User: A lone cysteine sits in the site on my target, the alpha subunit of succinyl-CoA:3-ketoacid-coenzyme A transferase from Actinomycetes. How does my 66-residue minibinder meet the surface around it?

Target: MGENKEFARQFLAGELEVELTPQGTLAERLRAGGMGIPAFYTPAGVGTQVADGGLPWRYDASGGVAVVSPAKETREFDGVTYVLERGIRTDFALVHAWQGDRHGNLMYRHAAANFNPECASAGRITIAEVEHLVEPGEIDPATVHTPGVFVHRVVHVPNPAKKIERETVRQ

Starting binder: SELERFFAKLRELKRKIIFNALLKSSLIQVIGSKDISMEDYKEVVEYLTKFSRRFPGFKIRILKGI

Advisor: The structures and outcomes here come from a computational model, so they are plausible but untested by experiment. The cysteine is target Cys119. Nearby, the binder's first strand pairs with the target backbone around Phe92, while its third strand pairs with target Glu17 through Thr21. Both binder helices add side-chain contacts.

User: What happens on swapping binder lysine 9 to alanine and asparagine 20 to isoleucine?

Advisor: Lys9, in the first helix, has no steady partner. Asn20, in the first strand, hydrogen-bonds to target Thr90 and the Phe92 backbone. The mutant comes out level in the prediction, so the start remains the working design. Ile20 only grazes target Ala93 and Leu94, but the binder shifts and its Ser33 bonds to target Asn114, perhaps compensating.

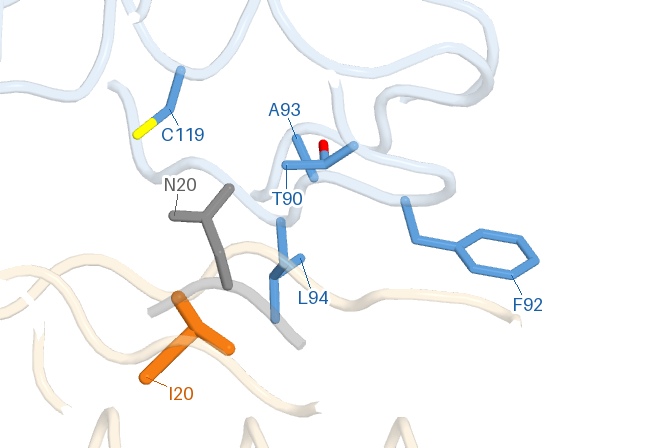
Asparagine 20 to isoleucine near target Thr90, Ala93 and Leu94, with the old side chain gray, the new one orange and target residues blue. Dashes in these pictures mark polar contacts in a single prediction; the text counts only contacts that most of the models share.

User: And isoleucine 18 to glycine with leucine 22 to glutamine?

Advisor: Loop residue Ile18 rests against target Asn114, Phe115, Asn116 and Cys119, and first-strand Leu22 against Thr90. The pair brings a predicted gain and becomes the working design. The binder repositions, with the Gly18 backbone bonding to target Asn114. Gln22 lies against target Thr90, Ala93 and Cys119, hydrogen-bonding to the threonine and the cysteine's backbone. Shedding bulk at 18 may let the strand settle, though this mutant cannot separate the swaps.

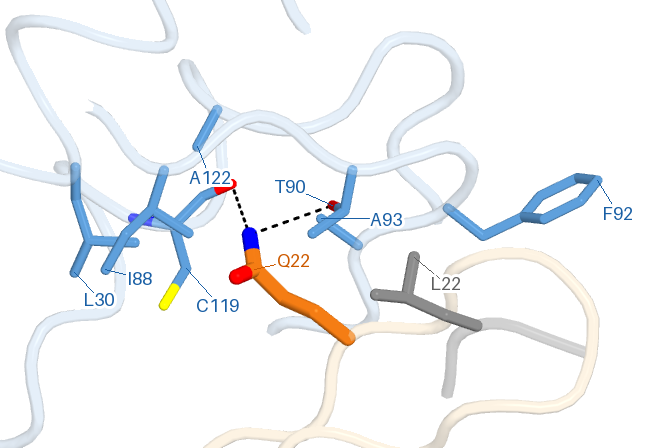
Leucine 22 to glutamine near target Thr90, Ala93 and Cys119, with the old binder laid onto the new pose.

User: What about lysine 34 to leucine with leucine 48 to arginine?

Advisor: Lys34, in a loop, touches target Gln23 and bonds to it through the backbone. Leu48, in the second helix, brushes target Leu16. The predicted loss is large, and no reliable binding arrangement emerges. A greasy loop residue or a charge beside the target's leucine could be responsible.

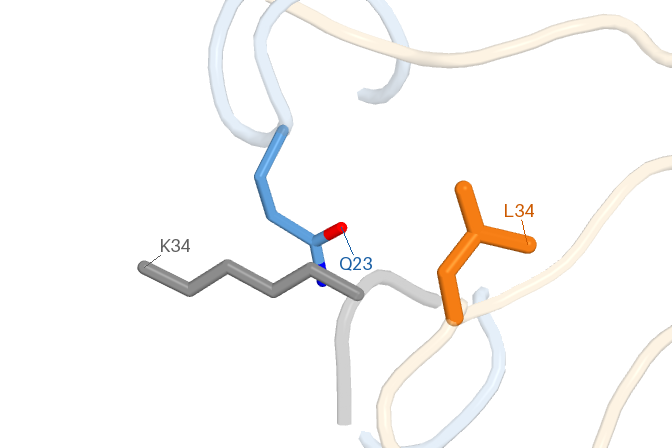
Lysine 34 to leucine beside target Gln23, with the mutant laid onto the earlier pose.

User: Glycine 32 to isoleucine, together with serine 33 to glycine?

Advisor: Second-strand Gly32 skims target Leu26 and Phe115, and Ser33 in the following loop hydrogen-bonds to Gln23. The prediction hardly moves, and neither swap is kept. Ile32 finds no steady partner and Gly33 loses the bond, possibly offset by binder Val45 reaching target Leu12.

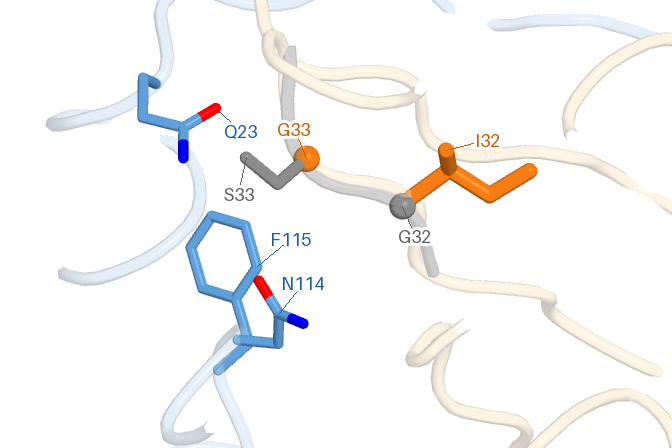
Glycine 32 to isoleucine and serine 33 to glycine near target Gln23, Asn114 and Phe115.

User: How do leucine 63 to histidine and isoleucine 66 to leucine fare?

Advisor: Both are in the third strand. Leu63 contacts target Glu19 and Leu26, while Ile66 touches Asn4, Leu20 and Thr21 and pairs with the backbone of Thr21 and Gln23. The mutant falls far behind in the prediction and cannot be placed with confidence. Polar histidine may suit target Leu26 poorly, or losing isoleucine's strand-favoring branch may loosen the pairing.

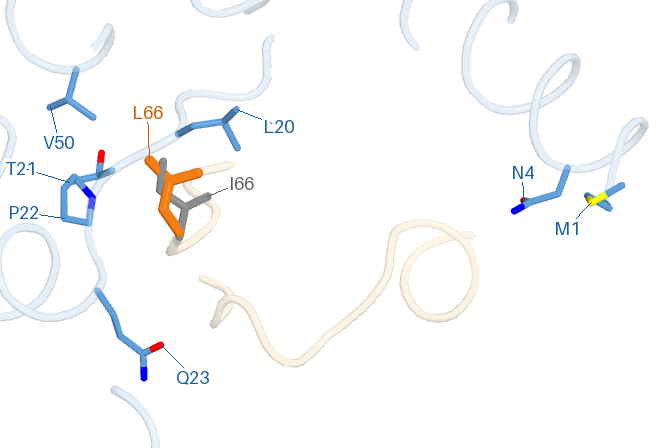
Isoleucine 66 to leucine near target Asn4, Leu20, Thr21 and Gln23.

User: What does isoleucine 62 to glutamine do alone?

Advisor: Ile62, on that same strand, pairs with the backbone of target Glu17 and Glu19 and leans on Val18. This swap heavily underperforms in silico, leaving the binder's placement uncertain. Glutamine could make the same backbone bonds, so the hydrophobic, branched side chain probably holds the strand in position.

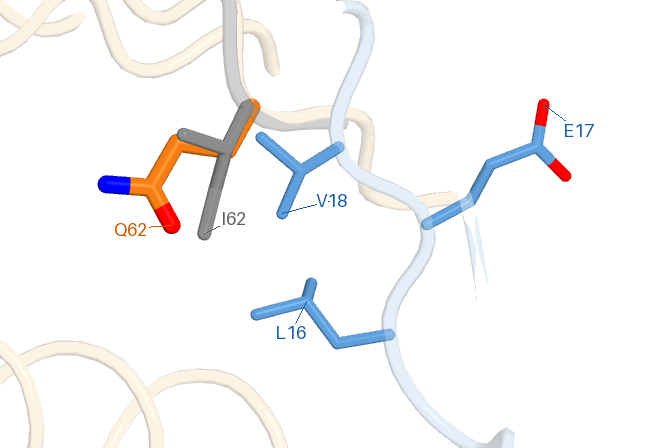
Isoleucine 62 to glutamine beside target Leu16, Glu17 and Val18.

User: And leucine 63 to isoleucine?

Advisor: Leu63 lies against target Glu19 and Leu26. The result is a predicted tie, so leucine stays. Isoleucine keeps both partners, suggesting that either hydrophobic shape serves, although binder Gln22 loses its hydrogen bonds.

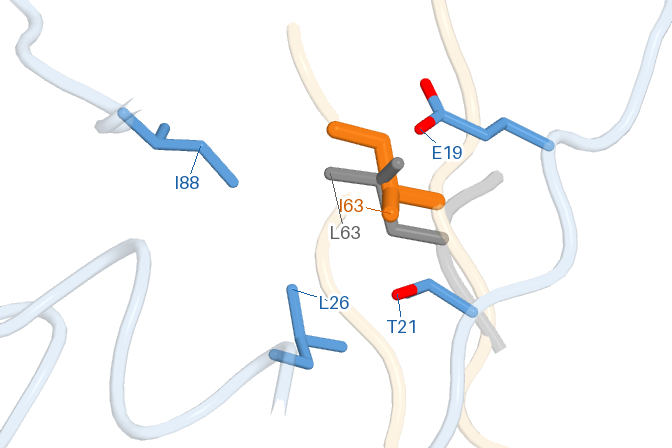
Leucine 63 to isoleucine near target Glu19 and Leu26.

User: Suppose we swap asparagine 20 to tyrosine and arginine 61 to tyrosine?

Advisor: In the working design, Asn20 bonds to target Asn116 and the Asn114 backbone and touches Cys119. Third-strand Arg61 forms a salt bridge with target Glu19. A large predicted loss follows, with no dependable complex. A ring may crowd position 20, and tyrosine at 61 lacks the charge for a salt bridge; either could matter.

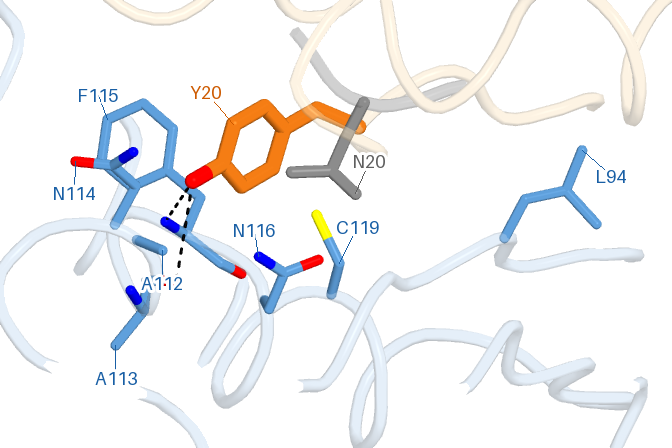
Asparagine 20 to tyrosine near target Asn114, Asn116 and Cys119.

User: What of arginine 15 to glycine with tyrosine 41 to asparagine?

Advisor: Arg15, in the first helix, touches target His96, and Tyr41, in the second, touches Phe7. The mutant comes out behind in the prediction. Neither replacement holds a steady contact, and the binder shifts. Both are shorter and poor helix formers, so lost reach and less stable helices are plausible causes.

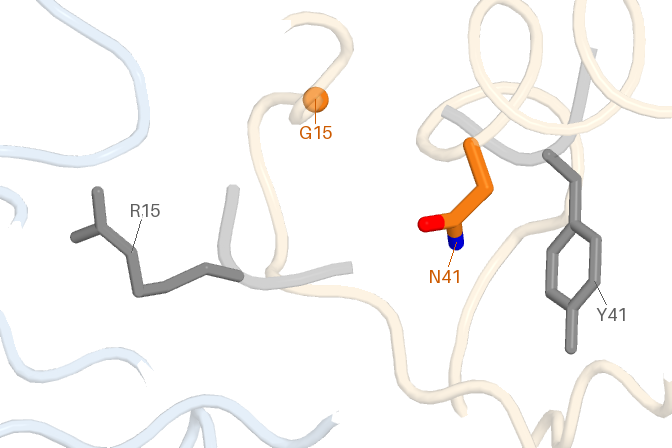
Arginine 15 to glycine and tyrosine 41 to asparagine, with the old binder laid onto the new pose and no target residue close enough to draw.

User: Glutamine 22 to valine, plus glycine 65 to tyrosine?

Advisor: Gln22 sits among target Thr90, Ala93 and Cys119, and third-strand Gly65 lightly meets Thr21, Gln23 and Leu26. This pair underperforms in silico. Val22 keeps its neighbors without the hydrogen bonds, and Tyr65 reaches target Gln23 and Phe115. Binder Ile31 loses target Leu26, and binder Gly18 and Asn20 lose their bonds to Asn114. The ring may disturb that packing, or valine may be too short.

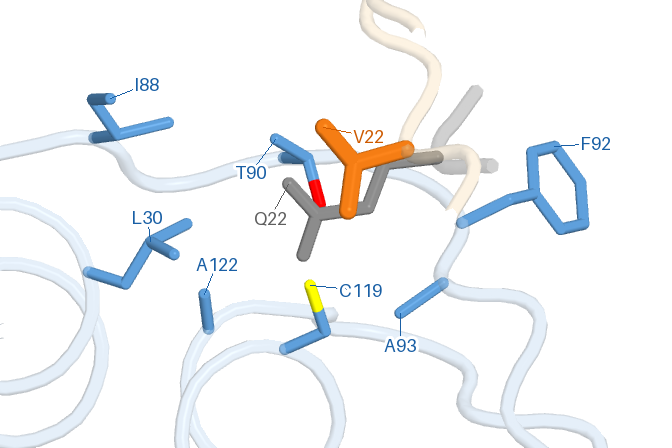
Glutamine 22 to valine near target Thr90, Ala93 and Cys119.

User: How about isoleucine 31 to proline?

Advisor: From the second strand, Ile31 covers a hydrophobic patch of target Leu26, Leu30, Phe115 and Cys119. The mutant comes out far behind in the prediction, without a trustworthy placement. Proline lacks the backbone hydrogen used in strand pairing, so it likely distorts the binder as well as covering the patch poorly.

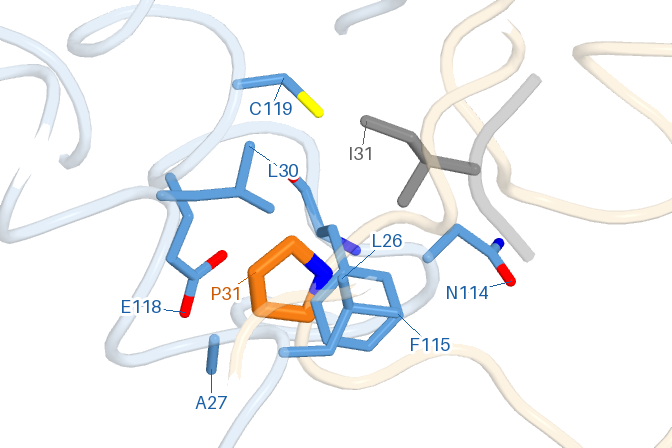
Isoleucine 31 to proline near target Leu26, Leu30, Phe115 and Cys119, with the mutant laid onto the earlier pose.

User: And glycine 65 to leucine by itself?

Advisor: Gly65 makes only glancing contact with target Thr21, Gln23 and Leu26. Leucine causes a large predicted loss, and the model settles on no convincing complex. Glycine's small size or flexibility may matter. Bulk alone cannot explain it, since the mutant carrying the larger tyrosine still docks.

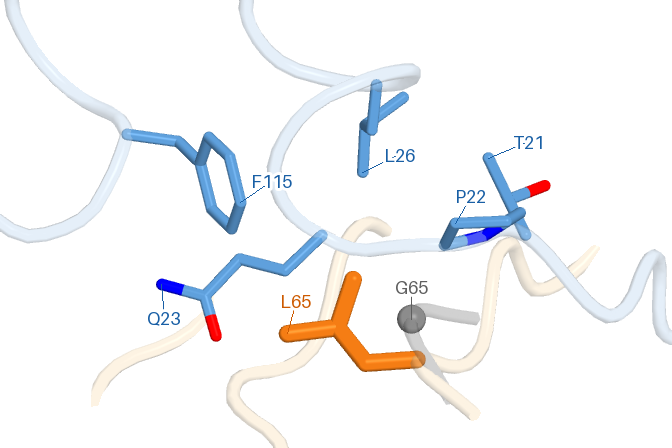
Glycine 65 to leucine near target Thr21, Gln23, Leu26 and Phe115.

User: What comes of alanine 21 to isoleucine with serine 52 to lysine?

Advisor: First-strand Ala21 pairs with the backbone of target Leu94, and second-helix Ser52 grazes Glu15 and Leu16. The mutant outperforms the working design in silico and replaces it. Ile21 keeps the pairing and adds side-chain contact with target Leu94, while Lys52 rests on Leu16. Either may help by covering an exposed leucine, and isoleucine also suits a strand.

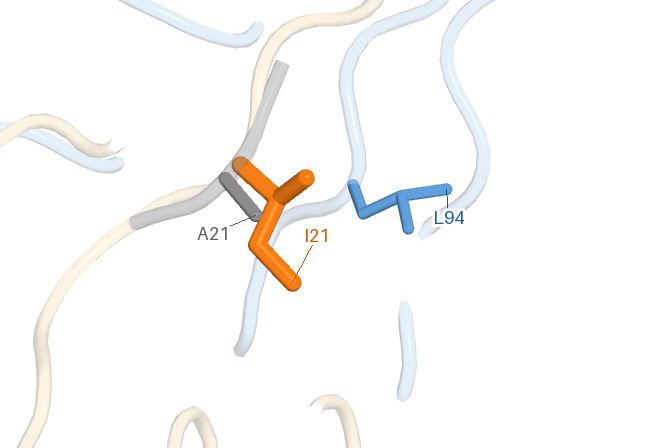
Alanine 21 to isoleucine beside target Leu94.

User: What about glutamine 22 to leucine?

Advisor: Gln22 still touches target Thr90, Ala93 and Cys119, bonding to the threonine and the cysteine's backbone. Restoring the starting leucine gives a large predicted gain and is carried forward. It meets the same residues without those bonds, suggesting that this pocket rewards hydrophobic filling over polar bonding. The earlier paired gain therefore probably owes more to Gly18.

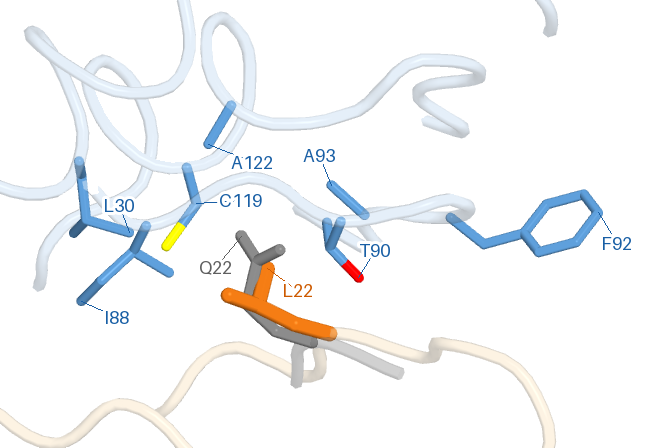
Glutamine 22 to leucine near target Leu30, Thr90, Ala93 and Cys119.

User: Methionine 38 to glutamate?

Advisor: Met38, in the second helix, leans on target Phe7. The prediction is essentially unchanged, and methionine stays. Glutamate touches the same ring, perhaps using its carbon stem while its charge faces water.

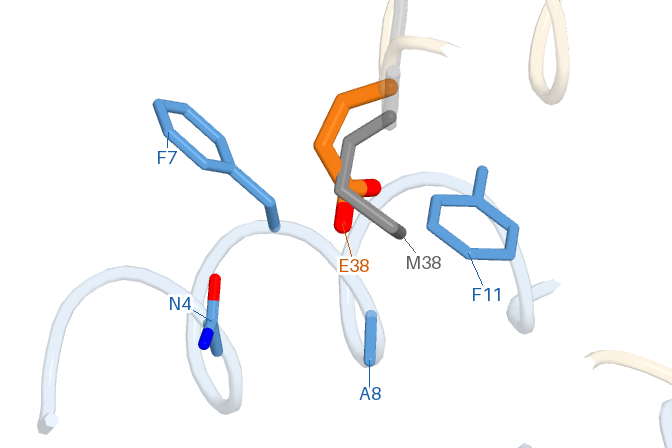
Methionine 38 to glutamate near target Phe7 and Phe11.

User: And leucine 23 to isoleucine with isoleucine 66 to valine?

Advisor: First-strand Leu23 makes backbone bonds to target Thr90, Asp91 and Phe92 and lies against Phe92. Ile66 contacts target Leu20 and Thr21 and pairs with Thr21 and Gln23. The mutant draws level in silico and is set aside. Ile23 loses the Phe92 packing and Val66 keeps its partners. Both preserve their backbone bonds, which may be what counts most here.

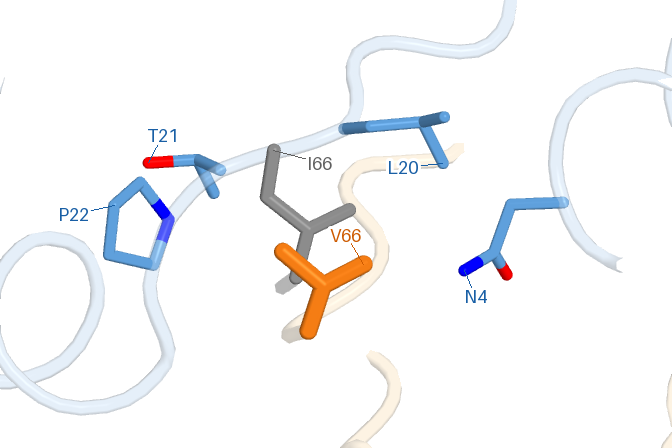
Isoleucine 66 to valine near target Leu20 and Thr21.

User: How do arginine 15 to tryptophan and tyrosine 41 to threonine compare?

Advisor: Arg15 now forms a salt bridge with target Glu129 and touches Val157, while Tyr41 meets Phe11. There is no clear predicted gain or loss, so the working design stands. Trp15 hydrogen-bonds to target Glu129 and spreads over His96, Glu131 and Pro160, and Thr41 keeps Phe11. The broader contact may simply offset the lost charge pairing.

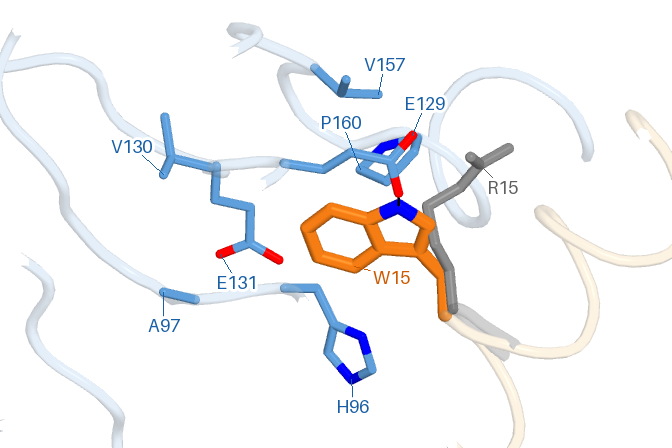
Arginine 15 to tryptophan near target His96, Glu129, Glu131 and Pro160.

User: Leucine 22 to asparagine, with isoleucine 60 to lysine?

Advisor: Leu22 nestles among target Thr90, Ala93 and Cys119, and third-strand Ile60 rests on Leu16. The pair comes out behind in the prediction. Asn22 keeps those neighbors and bonds to target Thr90, while Lys60 only skims Leu16 and Glu17. Both swaps give up hydrophobic surface, a likely cost, though their shares are unknown.

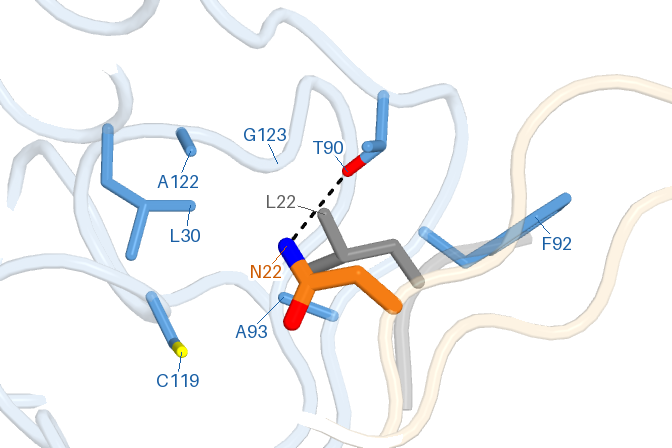
Leucine 22 to asparagine near target Thr90, Ala93 and Cys119.

User: Which design is best overall?

Advisor: The one carrying isoleucine 18 to glycine, alanine 21 to isoleucine and serine 52 to lysine, with the original Leu22. It comes out far ahead of the start in the prediction, with a confidently modelled interface.

Its sequence: SELERFFAKLRELKRKIGFNILLKSSLIQVIGSKDISMEDYKEVVEYLTKFKRRFPGFKIRILKGI

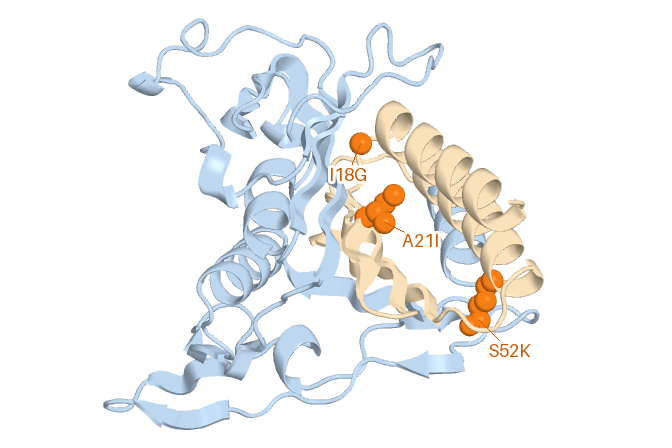
The whole final complex, with the target pale blue, the binder pale orange and side chains that differ from the start as orange spheres.

User: So what does this target want from a binder?

Advisor: The predictions favor backbone pairing along two target strands, supported by hydrophobic side chains. The clearest preferences are binder Leu22 beside target Cys119 and binder Ile62 against target Val18. Binder Ile31 covers target Leu26 and Phe115, and position 63 accepts leucine or isoleucine. Paired swaps support glycine at binder position 18, isoleucine at 21 and lysine at 52, and suggest that 23 and 66 tolerate similar aliphatic residues.

Around this core, the favored design sets its Asn20 against target Asn116, its Arg11, Lys14 and Arg15 against Glu129, and its Arg61 against Glu17.

The predictions disfavor glutamine at binder positions 22 and 62, proline at 31 and leucine in place of Gly65. With less certainty, they also warn against stripping contacts from the helices or putting charges at 48 and 60, beside target Leu16.